# Minibinder design against a Sharpea sigma-70 factor

The target is a sigma-70 family RNA polymerase sigma factor from Sharpea, or possibly one domain of it.

Target sequence: MTIEDTRNYLNNYKALLDKIEYLEAKADGLKSPSFQAIRGYSTRNINDIMDDIGELVRKMEEIEDFIELLDNPSELLAIRYRYIDGMKLEDIAENMSYSVRSVAYFLSKGVKHLTDIANAEGLSLPCGTRARRK

Starting binder: QPPPRRRRRRRRRRLWRLQLAIYADYRRARRHARRRLARAAAARYDHHGGHHHHHSGVSRAYRRYLRIMRRYRRRLRRARKRVRR

This is the structural model for those sequences.
Amino acid sequence: MTIEDTRNYLNNYKALLDKIEYLEAKADGLKSPSFQAIRGYSTRNINDIMDDIGELVRKMEEIEDFIELLDNPSELLAIRYRYIDGMKLEDIAENMSYSVRSVAYFLSKGVKHLTDIANAEGLSLPCGTRARRK
Amino acid sequence: QPPPRRRRRRRRRRLWRLQLAIYADYRRARRHARRRLARAAAARYDHHGGHHHHHSGVSRAYRRYLRIMRRYRRRLRRARKRVRR
Repeated sequence: MTIEDTRNYLNNYKALLDKIEYLEAKADGLKSPSFQAIRGYSTRNINDIMDDIGELVRKMEEIEDFIELLDNPSELLAIRYRYIDGMKLEDIAENMSYSVRSVAYFLSKGVKHLTDIANAEGLSLPCGTRARRK
Repeated sequence: QPPPRRRRRRRRRRLWRLQLAIYADYRRARRHARRRLARAAAARYDHHGGHHHHHSGVSRAYRRYLRIMRRYRRRLRRARKRVRR
């Protein structure tokens, strides 16, 4: 496991959430009375969408559980602000009352610590089949 | 006298701890929602007569989990505004 692999895995969280929002909108559109009347759409298709959402939620839970392995609160919250909430470094720095450089330091240390933990415990990061090998 | 700097530092530490407390509440709520999701999934697996009724139980559990996450994000956003002040 490389540091870049860990970053790629953490970056998956936003993509998973975006996909869930897309699928929720799709499912809500399929429940429209006019759409159902025209096409006679089956509940099977809506259930398939919900199964897909469930799998995405499970993958999001795995990323959050991985982040929670961090012991340092500054690293933990900085990582969550960056990768879970999608905040830019300047905004994170303002919220944490740190310089941008200090936030970058906490993010770098957090990713390194998570990488070290993953290697020490033999964890395989499953969402990262496209993660870069280094 | 250092009171303005120390008072600002203490206030920011308190607001920082508020953010961690909101996160801790979220972790607890998420743990309960995950247990409900696991039970809903197990009920679907144990049912031999078909899948369609137990799909809606799983769907409700996932929607509840997402609402907990969205509530957490709102609470954290509000806390971040207070820290900025």

All structures and binding effects described here are computed predictions, and none has been measured.

## 1. R34→I and R80→E

The predicted effect of the binder swaps R34→I and R80→E, judged against the starting design, is a reduction in binding. They remove positive charge from the first and second helices, respectively. Neither design has a reliable placement on the target, so contacts cannot explain the difference. The starting design remains the reference, meaning the best so far.

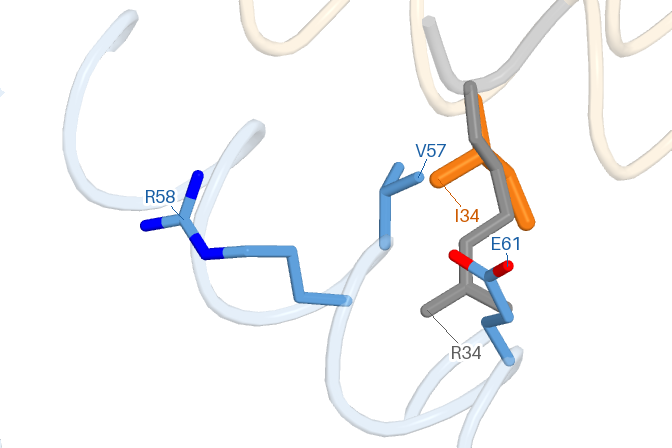
R34→I near target V57, R58 and E61, with the old binder overlaid on the new pose (old side chain gray, new orange, target residues blue). Throughout, dashed lines are the polar contacts of just the one model drawn; only those that persist from model to model count as bonds in the text.

## 2. R27→A and L66→I

The sequence containing R27→A and L66→I is predicted to bind more loosely. The first swap trims a charged side chain on helix 1, and the second moves a hydrophobic branch closer to the backbone of helix 2. The pose is still too uncertain to interpret, and both are dropped.

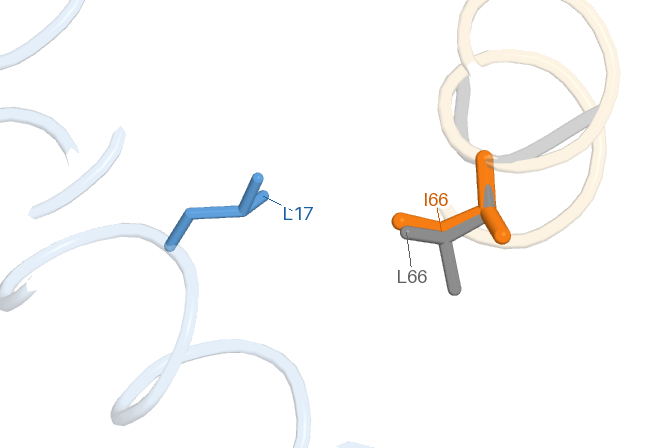
L66→I near target L17, with the old binder overlaid on the new pose.

## 3. R27→H and R63→M

With R27→H and R63→M, the binder is expected to hold the target less firmly. Each helix gives up an arginine for a largely uncharged residue. Again there is no dependable pose from which to read a cause, and the reference stands.

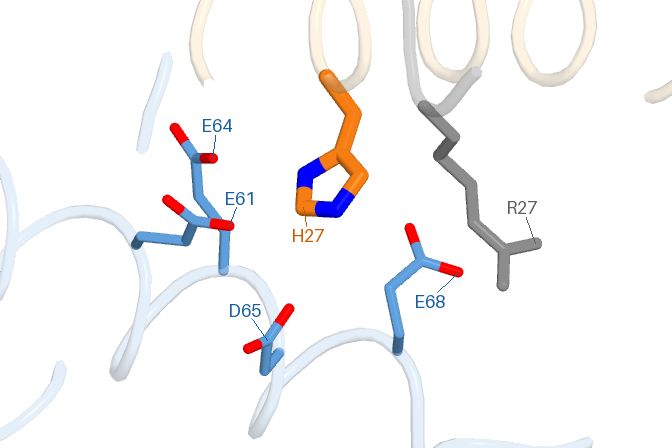
R27→H with target E61, E64, D65 and E68.

## 4. W16→Q and H55→R

Against the reference, the W16→Q, H55→R variant wins on predicted affinity by a wide margin, and a credible pose emerges. On binder helix 1, Q16 hydrogen-bonds to target S74 and rests against target L77. In the binder's loop, R55 lies against target N47.

A slim, flexible amide may suit the spot beside the serine better than a bulky indole, although the two swaps are not tested apart. Both are carried into the new reference.

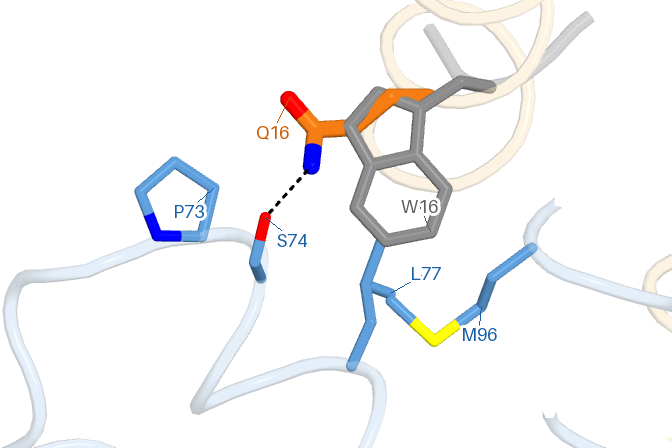
W16→Q with target P73, S74, L77 and M96.

## 5. Q16→L and R34→K

With Q16→L and R34→K in place, the model suggests that the binder binds worse. Leucine cannot make glutamine's hydrogen bond to target S74, and it only grazes target L77. Further along helix 1, binder R34 forms salt bridges with target E61, E64 and D65, whereas lysine keeps only the one to D65.

Arginine's broad guanidinium probably spans this acidic patch better. Either loss could matter, and neither swap is kept.

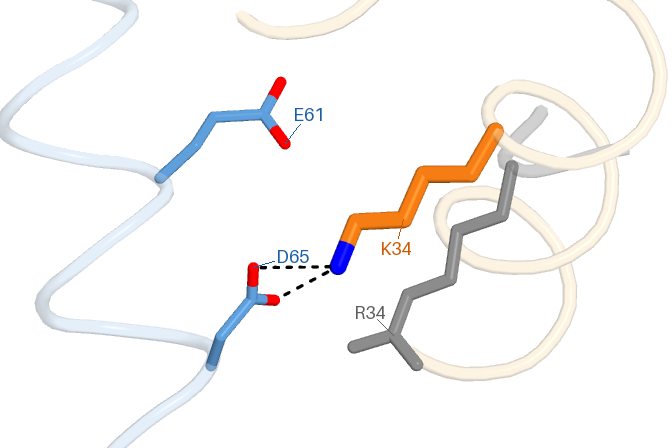
R34→K near target E61 and D65, with the old binder overlaid on the new pose.

## 6. L15→I, Q16→Y and R80→K

The computed effect of L15→I, Q16→Y and R80→K is a large reduction in binding. Binder position 15 stays at the fringe of target N95 and S97. Binder Y16 lies against target P73 and L77 but lacks the hydrogen bond to S74. Binder K80 gives up arginine's contact with target N95 and merely brushes E94 and S97.

Losing the bond to the serine is a plausible contributor, as it is with leucine. The reference is unchanged.

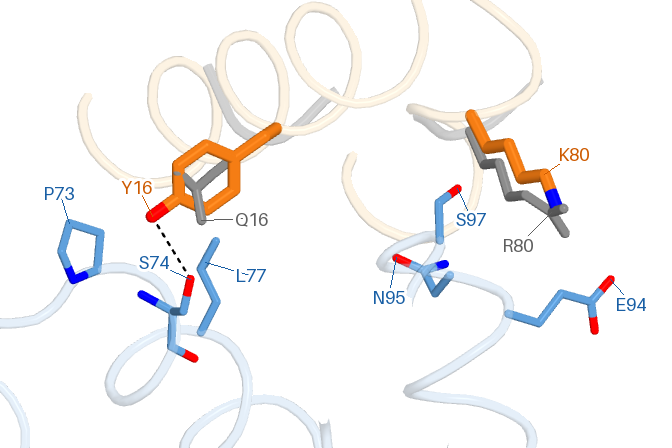
Q16→Y and R80→K with target P73, S74, L77, E94, N95 and S97.

## 7. R44→G and R63→Q

The sequence containing R44→G and R63→Q binds more loosely in the prediction. Binder Q63 replaces an arginine uncomfortably near target K31 and hydrogen-bonds to target E24, which looks helpful. Glycine at binder position 44, however, forfeits a salt bridge to target D51 and tends to destabilize helices. That cost may outweigh any gain, and the pair is discarded.

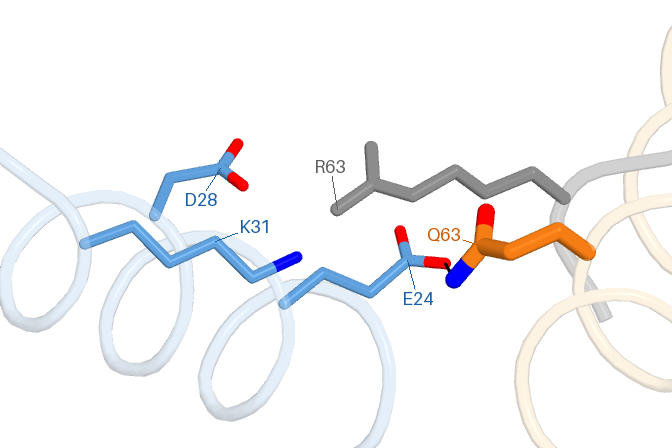
R63→Q with target E24, D28 and K31.

## 8. Q19→E and Y23→L

With Q19→E and Y23→L, the binder is predicted to hold the target more firmly. Binder E19 keeps glutamine's contact with target L77 and its hydrogen bond to Y81, for which a carboxylate is a good acceptor. Binder L23 loses tyrosine's hydrogen bond and packing with target E68 but still sits against target L76 and R80.

Elsewhere, binder R30 gains a salt bridge to target D65, binder Y65 a hydrogen bond to target Y13, and binder M69 a contact with target I84. The benefit may therefore come from better overall seating. Both swaps enter the reference.

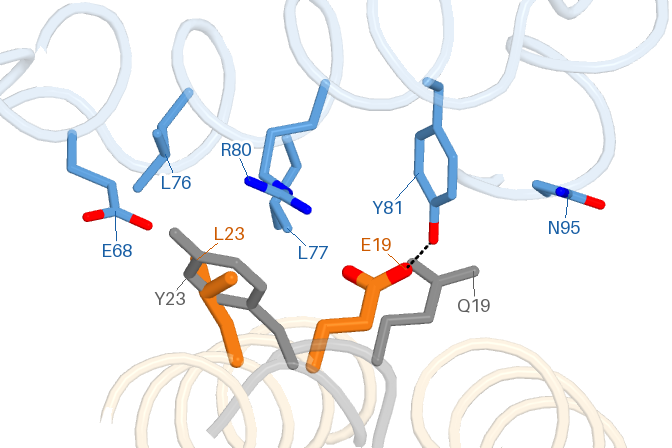
Q19→E and Y23→L with target E68, L76, L77, R80, Y81 and N95.

## 9. Y26→R, R55→Y and Y65→E

Against the reference, the Y26→R, R55→Y, Y65→E variant loses heavily on predicted affinity. Binder R26 turns tyrosine's hydrogen bond with target E64 into a salt bridge but comes close to the positive target R80. Binder Y55 loses a faint contact with target N47.

Binder Y65 hydrogen-bonds to target Y13 and E64 and covers V57, M60 and E61. Glutamate gives all this up and faces the like charge of target E61. The pose shifts, plausibly because of the lost ring and new repulsions. None of the swaps is kept.

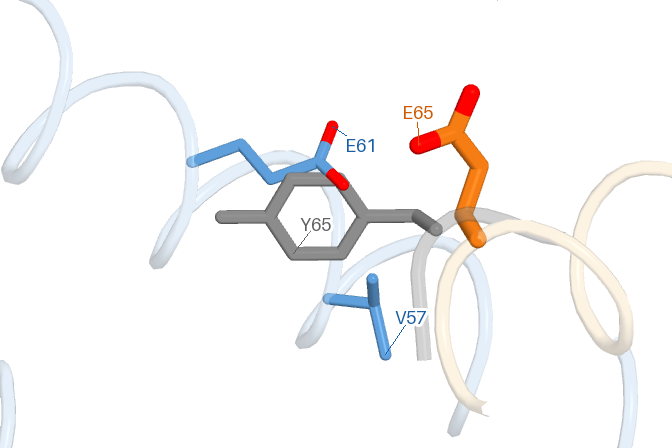
Y65→E near target V57 and E61, with the old binder overlaid on the new pose.

## 10. L23→E, R55→L and R80→K

With L23→E, R55→L and R80→K in place, the binder is expected to bind far worse, and its pose becomes unreliable. In the reference, binder L23 sits against target L76 and R80, binder R55 skims target N47, and binder R80 hydrogen-bonds to target N95. A charge beside the target's leucine could be costly, but the cause cannot be isolated. The reference stays.

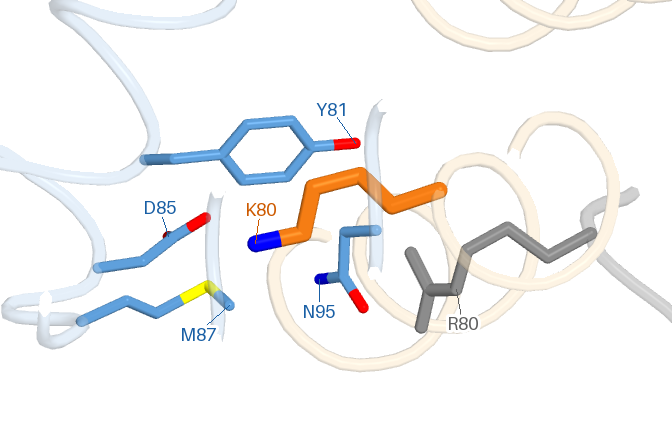
R80→K near target Y81, D85, M87 and N95, with the variant overlaid on the earlier pose.

## 11. R12→Q and Y62→F

The modelled effect of R12→Q and Y62→F is a steep reduction in binding. Binder Q12 preserves arginine's hydrogen bond to the target S97 backbone and adds one to that of M96. On helix 2, binder Y62 touches target I20, E24, I53 and V57, while phenylalanine lies against G54 and V57.

The salt bridge from binder R63 to target E24 also disappears, as does the bond from binder Y65 to target Y13. The repositioned ring may disturb its neighbors. The pair is dropped.

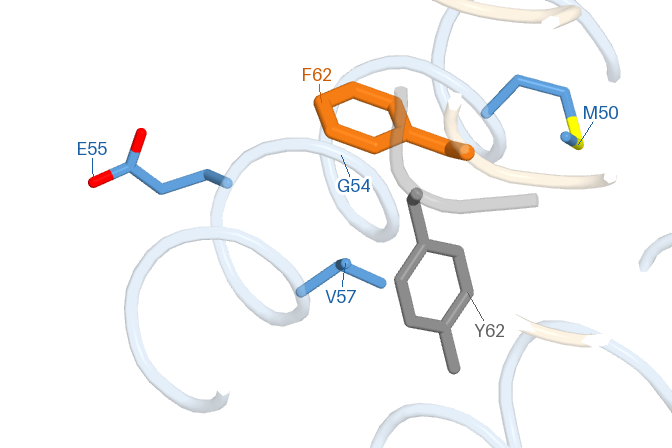
Y62→F near target M50, G54, E55 and V57, with the old binder overlaid on the new pose.

## 12. R12→Q and V58→I

The sequence containing R12→Q and V58→I is predicted to bind about as tightly as the reference. Binder Q12 again bonds to the target S97 backbone, an interaction that needs a donor but no charge. Binder I58 keeps valine's contact with target M50 and also reaches D51.

Glutamine thus seems tolerated, which points toward Y62→F as the problem in round 11. The reference is retained.

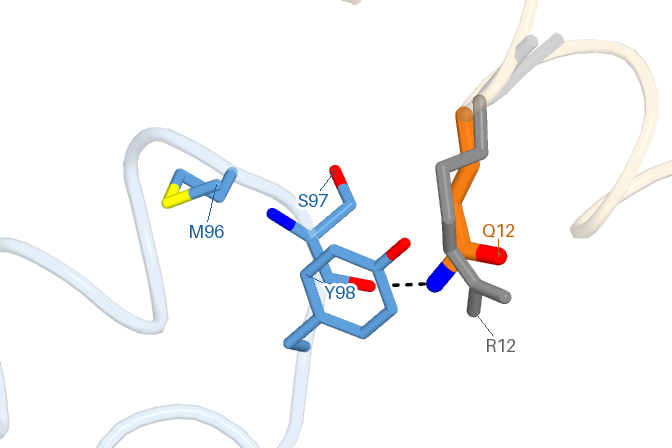
R12→Q with target M96, S97 and Y98.

## 13. R12→S, R34→I and Y62→M

With R12→S, R34→I and Y62→M, the modelled binder holds the target much less firmly. Binder S12 appears too short to bond to the target S97 backbone. Binder I34 touches target V57 and E61 but cannot form arginine's salt bridge with D65. Binder M62 retains target I53 and V57 while losing I20 and E24.

The pose moves, and binder Y65 again loses its bond to target Y13. With several losses at once, no single swap can be blamed, and all are dropped.

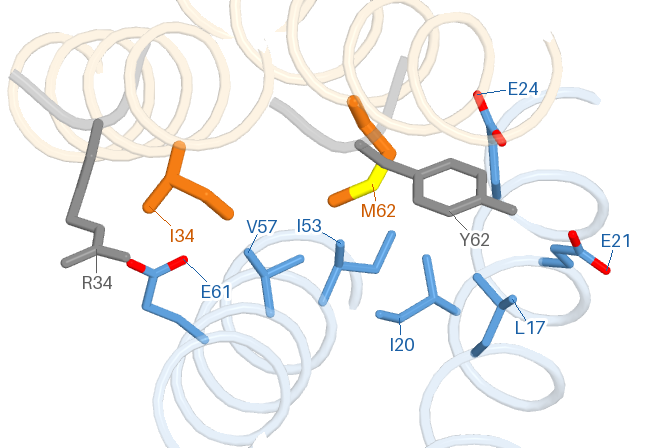
Y62→M and R34→I with target L17, I20, E21, E24, I53, V57 and E61.

## 14. E19→Y, M69→Y and R73→K

Against the reference, the E19→Y, M69→Y, R73→K variant loses badly on computed affinity. Binder Y19 touches target L77, Y81 and N95 but lacks glutamate's hydrogen bond to Y81. Binder position 69 moves from target I84 to Y13 and L17. Binder K73 still touches target D85, yet loses both arginine's salt bridge to it and the hydrogen bond to the I84 backbone.

The added aromatic surface apparently cannot repay these polar losses, and the reference stands.

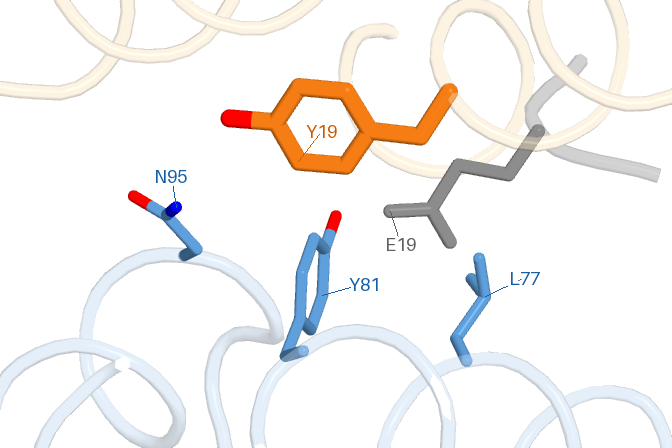
E19→Y with target L77, Y81 and N95.

## 15. L23→R, S56→P and R73→Q

With L23→R, S56→P and R73→Q in place, predicted binding is far worse, and the binder has no trustworthy placement. Arginine at binder position 23 would bring positive charge beside target L76 and R80. Proline replaces a serine that just grazes target M50 and may alter the start of helix 2. Binder Q73 cannot form a salt bridge with target D85. Any of these could contribute, and none is kept.

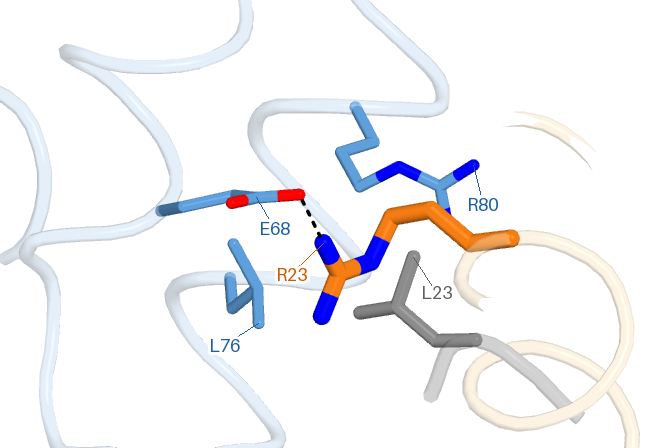
L23→R with target E68, L76 and R80.

## 16. R12→Q, Y62→A and R80→I

The predicted effect of R12→Q, Y62→A and R80→I is an improvement in binding. Binder Q12 keeps the bond to the target S97 backbone and rests on S97 and Y98. Binder I80 stays against target N95 without arginine's hydrogen bond. Binder A62 touches only target V57, but binder L66 now reaches target I20 and V57.

Alanine may leave room for helix 2 to settle in a way that phenylalanine and methionine do not. Binder R30 also gains a salt bridge to target E61 and loses one to E68. No swap can take sole credit, and all three join the reference.

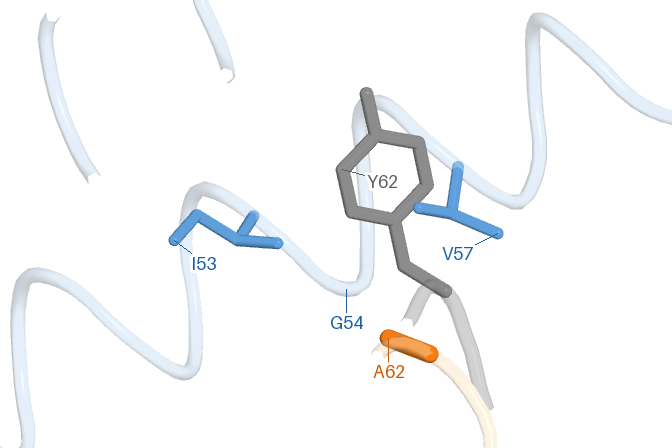
Y62→A near target I53, G54 and V57, with the old binder overlaid on the new pose.

## 17. L15→H and S59→N

The sequence containing L15→H and S59→N is expected to bind more loosely. Binder H15 bonds to the target N95 backbone, where leucine makes only glancing contact. Binder N59 keeps serine's contact with target M50 and adds a hydrogen bond to D51.

These gains do not explain the outcome. The cost may lie elsewhere, since binder Q16 leaves target P73 and binder R73 loses its bond to the target I84 backbone. Both swaps are dropped.

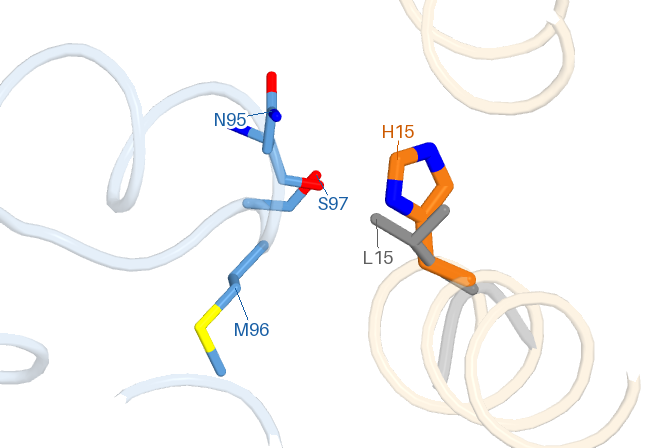
L15→H with target N95, M96 and S97.

## What the target wants from a binder

The best design is the one from round 16, which has a confidently modelled interface and is predicted to bind far better than the start. It carries R12→Q, W16→Q, Q19→E, Y23→L, H55→R, Y62→A and R80→I.

Final binder: QPPPRRRRRRRQRRLQRLELAILADYRRARRHARRRLARAAAARYDHHGGHHHHRSGVSRAARRYLRIMRRYRRRLRRAIKRVRR

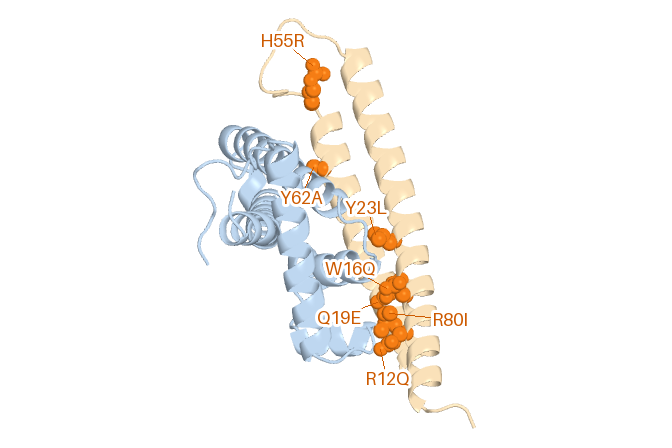
The whole final complex, with the target pale blue, the binder pale orange and side chains that differ from the start as orange spheres.

On binder helix 1, the predictions favor a long hydrogen-bond donor at 12 for the target S97 backbone, glutamine at 16 for target S74, and an acceptor at 19 for target Y81. Binder leucines 20 and 23 cover target P73, L77 and R80. Binder Y26 and arginines 27, 30 and 34 meet the acidic stripe of target E61, E64, D65 and E68.

On helix 2, the favored arrangement has a small residue at 62, tyrosine at 65, and hydrophobic residues at 66 and 69, facing target Y13, L17, I20 and V57. Binder R70 pairs with target E21 and E24, binder R73 with target D85, and binder R84 with target E94. Isoleucine at binder position 80 fits against target N95.

The predictions disfavor designs with bulky or hydrophobic residues at binder position 16, charge at 23, an acid at 65, phenylalanine or methionine at 62, or lysine for arginine at 34, 73 or 80. Because these swaps all come in combinations, each preference remains an inference.